# Tuning a minibinder against a leucine-rich repeat protein

The surface covered by this binder has two neighbouring parts. One is a helix that displays arginines beside an exposed leucine and phenylalanine. The other is a strand running into a loop, where aromatic side chains and a methionine sit among glutamates and accessible backbone. Both belong to a leucine-rich repeat-containing protein from Roseivirga pacifica.

Target sequence: MPKMDRKEKRFWELFHGFKNEKAIPEVTDRLFYKEMELYDEHLEYISRRVKKVDRLEMNETYVTDTGLEALTKMERIKELQLKSLEGVTDAAIPVLSQIKGLELLHLGGTSVTVNGAKGLSAAANLNRLILSRGNATDAEIEALKAALPNCDVAVNP

The starting binder, a helical miniprotein of 72 residues: NEEIYEKIKEELREMIKKGVFNEEDFSQKYKVQNAMMKYEEAEDDGADDEELEKILEKLIEYYNKLVELVYR

The two are predicted to dock like this:
């Protein structure tokens, strides 16, 4: 396990109160970062230390498509909530589909479109998807549901 | 500057350890944590005392409000 540099050490101490590498759990049930100044570089710190998490929530933070690549390094994320992340777009869909063990994905308030979300057919374990309607037609919503036949899809106004 | 900052940092860590926060406190707690992050990042980037003092003023404001919410 690599030693923490100063920036990573600050992240763990200030966000979580963890003073050293040994305090950071490799397996945990929840990491919650609502409304924090969480940026893409912080996801590198998380993915370096935490291997499995049940719920990873970063609603209303500053993470973008680029930062999400770090999450593919983790061994399992069951639920991922990215609410209101305007920097998360259809470009993230291939990356999100590679996240291991992903069962629930919340994309409400992101820049992901109903049509773009069809690419989540590649996410083998996904069974719950929440996203915003945007400008989608009823036909486009039905096409998304048809592309994800084993997934409960909620399209919010 | 540094003495005040370190006092707030230790007090917040003790509050986290003791589990004193209700769900409605989390937004204000995160404002404090974000301001602490900005202070330490500015320090690493070589910010002068005036710049650090401005960040500290915001941190103190946020921290006092958090204490009021938690212990009122």
């Amino acid at each position: 396990m690599p030693k923490m540099d100063r920036k990573e050490k600050r992240f763990w101490e200030l966000f979580h109160g963890f003073k050293n590498e040994k305090a950071i759990p490799e397996v945990t049930d929840r990491l919650f970062y609502k409304e924090m100044e969480l940026y893409d570089e912080h996801l590198e710190y998380i993915s370096r230390r935490v291997k499995k998490v049940d719920r990873l929530e970063m609603n209303e933070t500053y993470v973008t498509d680029t930062g999400l690549e770090a999450l593919t390094k983790m061994e399992r994320i069951k639920e991922l909530q990215l609410k209101s992340l305007e920097g998360v777009t259809d470009a993230a869909i291939p990356v999100l589909s590679q996240i291991k063990g992903l069962e629930l994905l919340h994309l409400g308030g992101t820049s992901v479109t109903v049509n773009g979300a069809k690419g989540l057919s590649a996410a083998a374990n996904l069974n719950r998807l929440i996203l915003s309607r945007g400008n989608a037609t009823d036909a486009e919503i039905e096409a998304l549901k048809a592309a994800l036949p084993n997934c409960d899809v909620a399209v919010n106004p | 500057n540094e003495e005040i900052y370190e006092k707030i940092k230790e007090e917040l860590r003790e509050m986290i350890k003791k589990g004193v926060f209700n769900e409605e406190d989390f937004s204000q707690k995160y404002k404090v944590q974000n301001a602490m992050m900005k202070y330490e990042e500015a320090e690493d980037d070589g910010a002068d005392d005036e710049e650090l003092e401005k960040i500290l003023e915001k941190l103190i404001e946020y921290y006092n409000k958090l204490v009021e919410l938690v212990y009122r």

Nothing here was measured in a lab: all structures and shifts in binding were computed. At each step, a script made one or two changes to the best design so far, the incumbent.

## Step 1: L12M and Y30L

Predicted affinity decreased with L12M and Y30L. On the binder's second helix, Y30 had rested against target F32, K34 and M36, while L12 on the first helix had no lasting contact. The variant could not be placed reliably on the target. Losing the ring was a plausible cause, but the two changes were not separated.

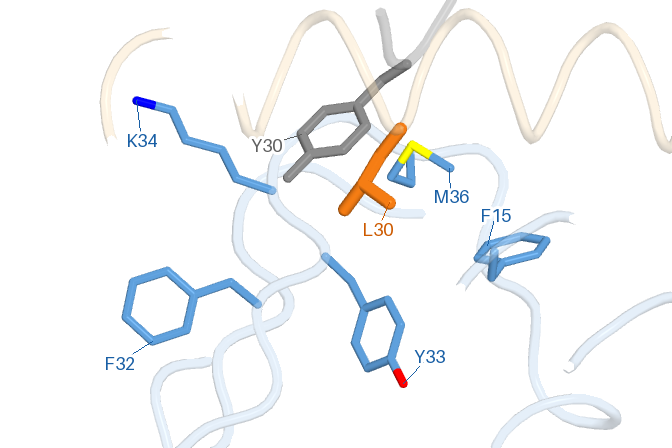
Y30L, with the old side chain in gray, the new one in orange, and target F15, F32, Y33, K34 and M36 in blue. Only one of the repeated predictions is pictured each time, with dashes for its possible hydrogen bonds; the discussion ignores those that don't recur across predictions.

## Step 2: Y30W and N34L

Pairing Y30W with N34L also lowered predicted affinity. Binder N34 had hydrogen-bonded to the backbone of target E37, which a leucine side chain cannot do, and tryptophan needs more room than tyrosine. Either could have disturbed the fit along the target's loop, though no trustworthy pose emerged to show how.

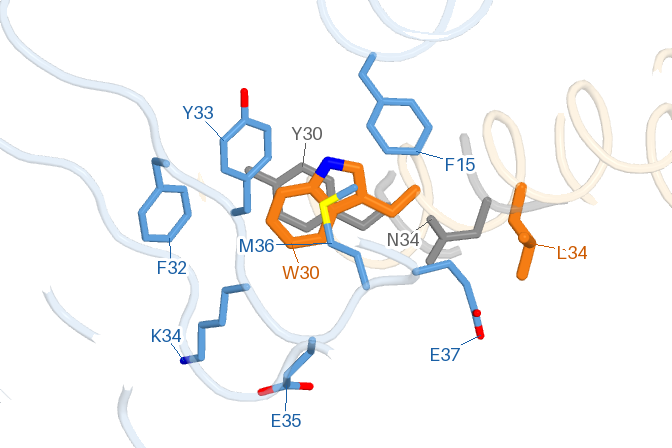
Y30W and N34L beside target F15 and the stretch from F32 to E37.

## Step 3: S27H and M36F

With S27H and M36F, predicted affinity fell. Binder S27 had formed a hydrogen bond with target E35, and binder M36, further along the second helix, had leaned on target L14. Both replacements brought rigid rings that may have been hard to accommodate, but the variant's position on the target was uncertain.

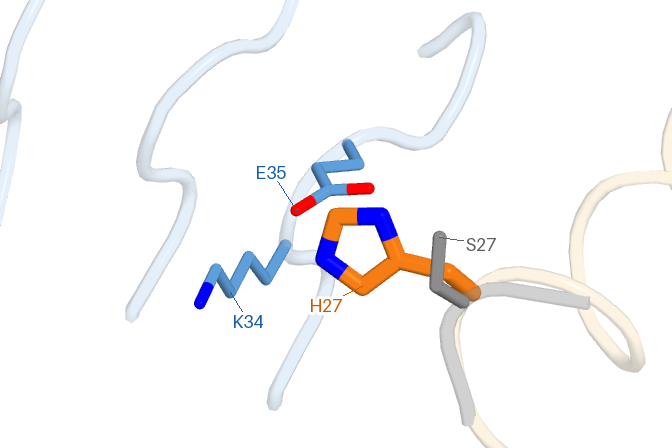
S27H near target K34 and E35, with the variant laid onto the earlier design's pose.

## Step 4: S27T

S27T left predicted affinity about the same. Serine's hydrogen bond to target E35 gave way to a glancing contact, even though threonine also carries a hydroxyl. That bond apparently mattered little in this setting, and the starting design remained the incumbent.

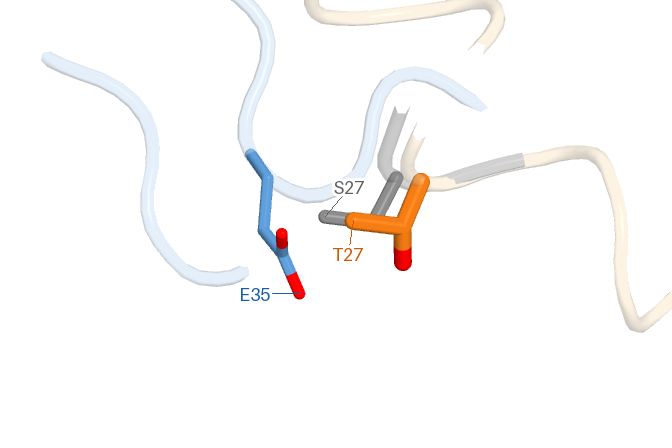
S27T next to target E35.

## Step 5: D44E

D44E made no appreciable difference to predicted affinity. Binder D44 had lain against target R6 and formed salt bridges with both R6 and R10, whereas the longer glutamate paired only with R10. Keeping a negative charge near these arginines may have been enough. The change was not retained.

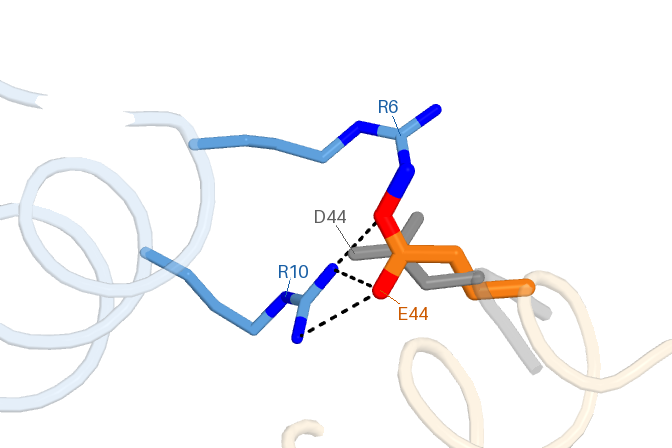
D44E with target R6 and R10.

## Step 6: Y30F

Predicted affinity increased with Y30F. The ring still sat against target F32, K34 and M36, now without its hydroxyl. Nearby, binder N34 gained a hydrogen bond to the backbone of target E35, and binder K38 settled against target E37. Removing the hydroxyl may have let the helix sit more snugly along the loop. This variant became the incumbent.

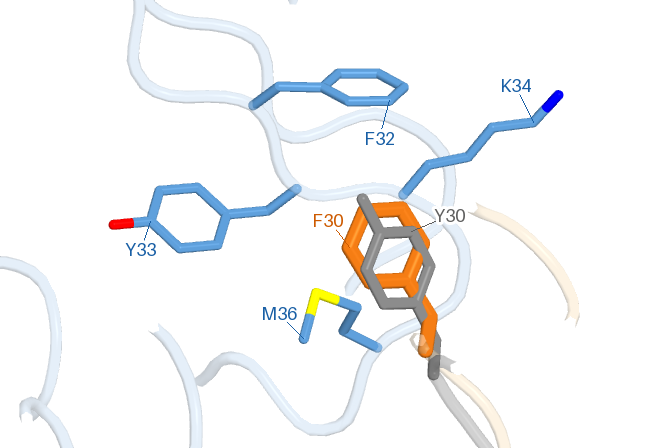
Y30F among target F32, Y33, K34 and M36.

## Step 7: E40D

E40D produced a large decrease in predicted affinity. In the incumbent, E40 on the second helix lay alongside target R10; with aspartate there, no dependable binding pose was found. The charge was unchanged and the side chain just one carbon shorter, so reach was probably what this position needed.

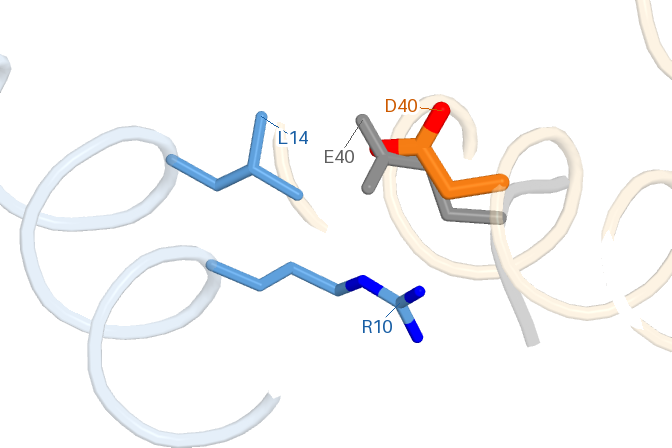
E40D near target R10 and L14.

## Step 8: F30I

Predicted affinity dropped sharply after F30I. The phenylalanine had spread across target F32, K34 and M36, and the isoleucine variant had no convincing placement. Being hydrophobic was evidently not enough. Isoleucine branches close to the backbone, a shape that may fit poorly against this loop.

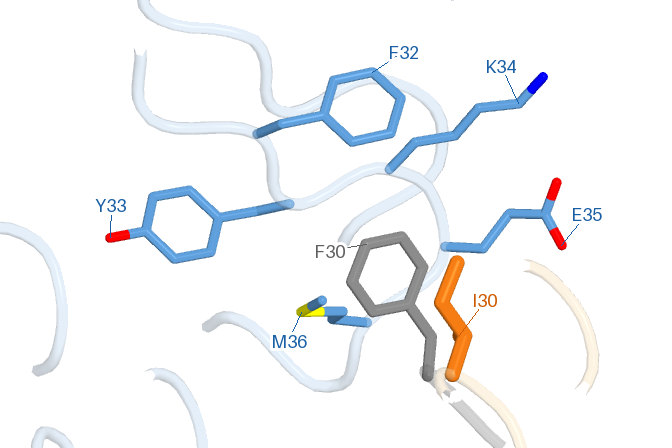
F30I facing the target stretch from F32 to M36.

## Step 9: Y5L

Y5L, on the binder's first helix, decreased predicted affinity. The tyrosine had only grazed target L14, yet replacing it left the binding geometry in doubt. So faint a contact did not explain the loss.

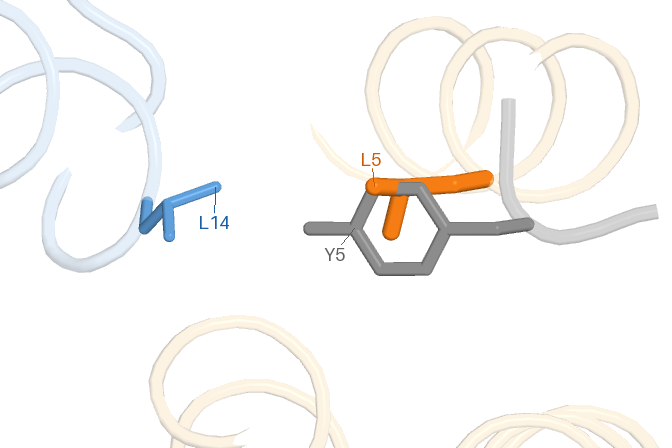
Y5L beside target L14.

## Step 10: Y5F

Y5F lowered predicted affinity too. Phenylalanine did not maintain the light touch on target L14, although binder D44 gained contact with target R6. Both replacements of Y5 lacked its hydroxyl, which hinted at a role for that group, but the contacts revealed none. The incumbent still carried only Y30F.

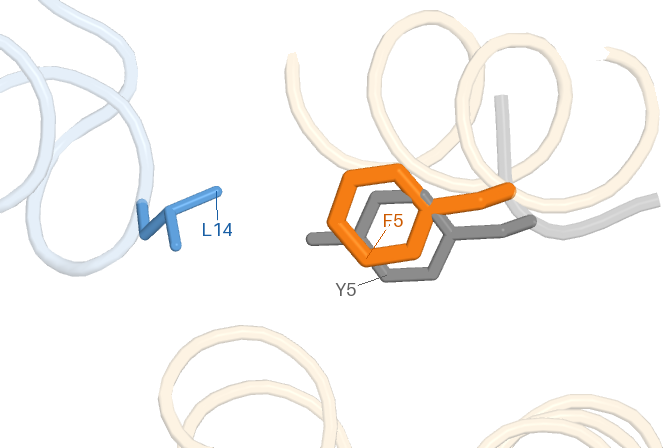
Y5F with target L14.

## Step 11: I16L and F30N

Together, I16L and F30N increased predicted affinity. On the first helix, binder I16 had merely brushed target H16, and leucine made fuller contact with it. Binder N30 stayed against target M36 and traded the ring's other contacts for a hydrogen bond to the backbone of target K34.

An amide suits a loop with exposed backbone because it can both donate and accept hydrogen bonds. The gain could have come from either change or both, and both were carried forward.

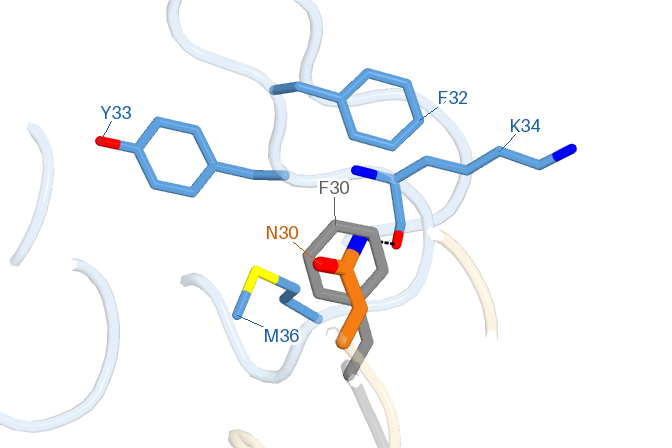
F30N alongside target F32, Y33, K34 and M36.

## Step 12: E23M and Q33G

E23M and Q33G, both on the second helix, raised predicted affinity. Binder E23 had formed a salt bridge with target R30, and methionine found no steady partner. Binder Q33 had hydrogen-bonded to the backbone of target L14 and F15 and pressed against target F15 and M36, whereas glycine only skimmed L14 and F15.

The new contacts appeared elsewhere. Binder L16 reached target F15, binder K29 hydrogen-bonded to that residue's backbone, and binder S27 bonded to target E35. Removing the glutamine side chain may have allowed a closer approach, outweighing glycine's usual cost to a helix. Both changes entered the incumbent.

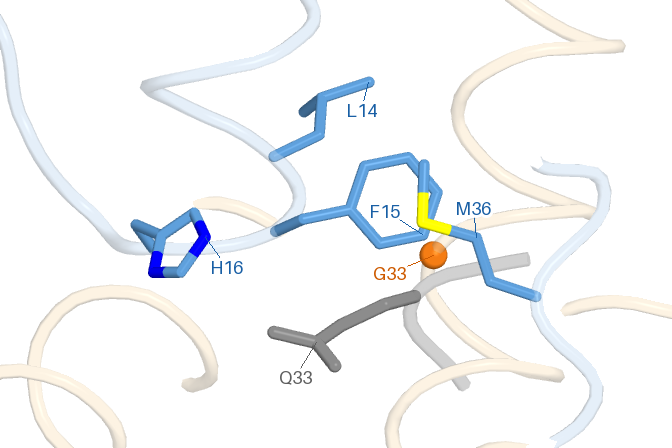
Q33G with target L14, F15, H16 and M36.

## Step 13: M23E

Predicted affinity rose again with M23E. The restored glutamate formed salt bridges with R30 and R55 on the target's strands and lay against target F32. Binder N30 also gained a hydrogen bond to the F32 backbone.

An acid is a natural partner for these arginines, and the new incumbent kept it. This design differed from that of step 11 only by Q33G, which showed that the glycine was favorable in its own right.

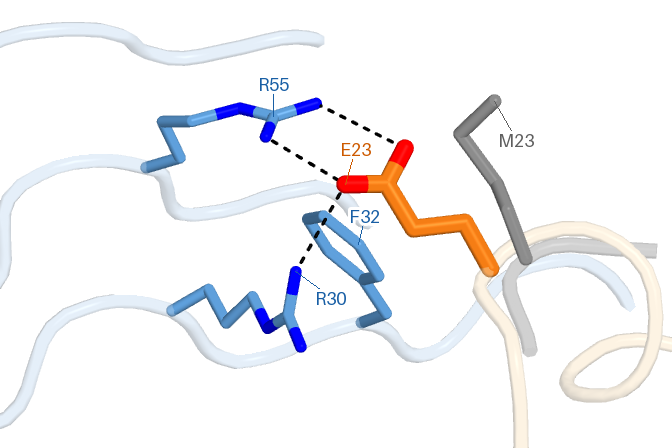
M23E near target R30, F32 and R55.

## Step 14: N30F and E41Y

The combination of N30F and E41Y cut predicted affinity steeply. Phenylalanine contacted target F32, Y33 and M36 but could not replace asparagine's hydrogen bonds to the backbone of target F32 and K34. Binder Y41 lay against target R10, which E41 had scarcely reached.

Elsewhere, binder L16 lost target F15, and binder E23 lost target F32 and R55. The ring that had served earlier may no longer have suited the adjusted interface, though E41Y could have shared the responsibility.

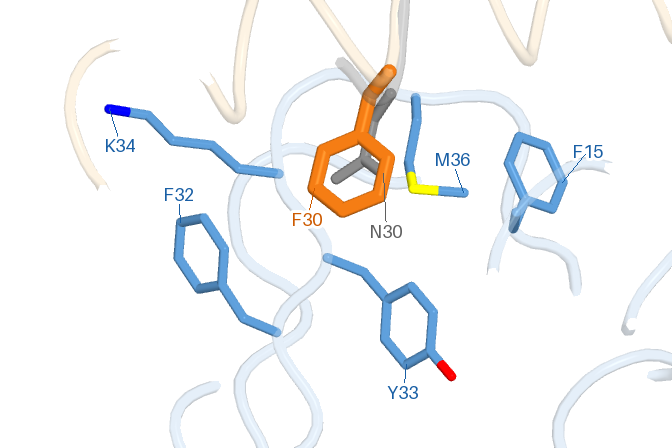
N30F among target F15, F32, Y33, K34 and M36.

## Step 15: M36Q

Predicted affinity held roughly steady when the binder received M36Q. Glutamine rested on target L14 as methionine had, suggesting that a flexible side chain of similar length could serve even with a polar tip. The incumbent kept its methionine.

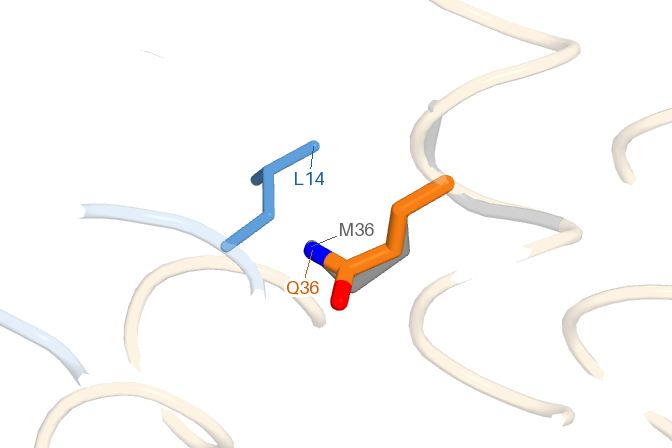
The binder's M36Q beside target L14.

## Step 16: S27T and Y71F

S27T with Y71F decreased predicted affinity. Threonine touched target E35 without serine's hydrogen bond, and binder K31 lost its salt bridge to the same glutamate. Position 71, on the binder's third helix, had no consistent target contact before or after. Poorer pairing with E35 was a possible cause, but S27T alone had been neutral in the starting design, so an indirect effect of Y71F could not be excluded.

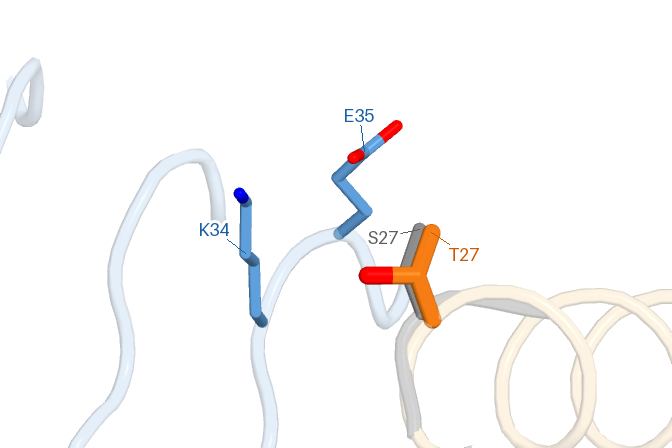
S27T near target K34 and E35.

## Step 17: N30Q and K38R

N30Q and K38R led to a large fall in predicted affinity. Locally, little changed: binder Q30 still hydrogen-bonded to the backbone of target F32 and K34, though it lost contact with Y33, and binder R38 preserved the salt bridge to target E37.

As in step 14, however, binder L16 parted from target F15, and binder E23 from target F32 and R55. Both variants had enlarged residue 30, which may have nudged the binder out of position, but neither tested that change alone.

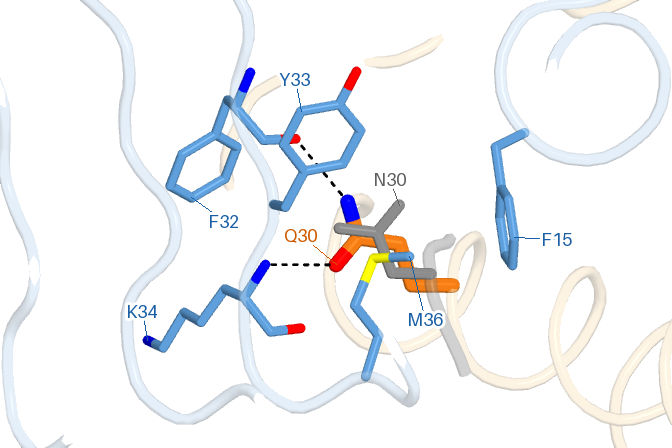
N30Q with target F15, F32, Y33, K34 and M36.

## Step 18: N34T

Predicted affinity went down with N34T. Binder N34 had hydrogen-bonded to the backbone of target E35 and E37 while nestling against target M36 and E37. Threonine kept only a contact with E37, probably because its hydroxyl lacked the amide's reach. Binder S27 gained contact with target E35, but binder K31 lost its salt bridge there, and binder M37 slipped off target L14.

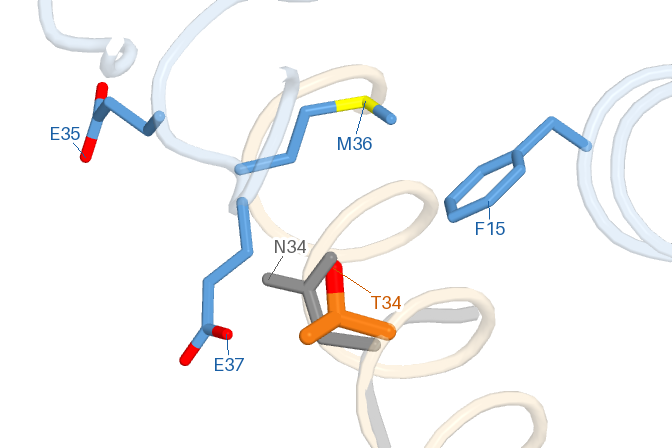
N34T beside target F15, E35, M36 and E37.

## The resulting design: I16L, Y30N and Q33G

The incumbent from step 13 was the best design overall. It differed from the start by I16L, Y30N and Q33G, its predicted affinity was far higher, and its interface was modelled with confidence.

Final sequence: NEEIYEKIKEELREMLKKGVFNEEDFSQKNKVGNAMMKYEEAEDDGADDEELEKILEKLIEYYNKLVELVYR

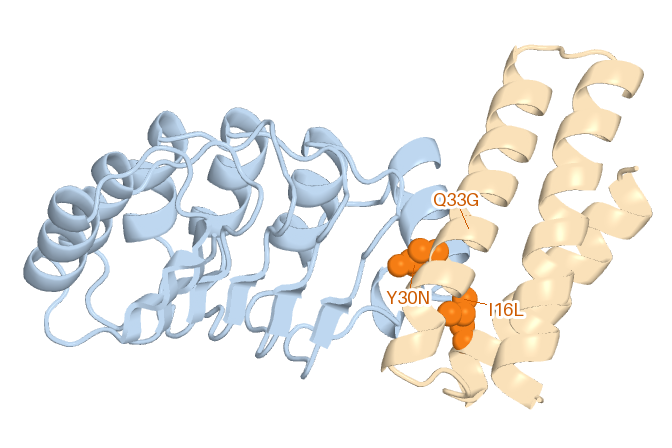
The whole final complex, with the target in pale blue, the binder in pale orange and the side chains that differ from the start as orange spheres.

## What this target wants from a binder

The predictions favored a helix that hydrogen-bonded to the target's backbone from F32 to E37, using asparagines at binder positions 30 and 34. They also favored glycine over glutamine at binder position 33, opposite target L14 and F15. Binder L16, M36 and M37 covered that hydrophobic patch, K29 bonded to its backbone, and binder F26 lay against target F32.

Around this center, the favored charges were mostly complementary. Binder E23 met target R30 and R55, binder E40 and D44 met target R10, and D44 also reached target R6. Binder lysines 9, 31 and 38 paired with target E13, E35 and E37, respectively. Glutamine was tolerated at binder position 36, as was glutamate at 44.

On the binder, the predictions argued against shortening E40, putting threonine at 34 or isoleucine at 30, and replacing Y5 with leucine or phenylalanine. Once L16 and G33 were in place, side chains larger than asparagine at position 30 also looked unfavorable, although that evidence came only from paired changes.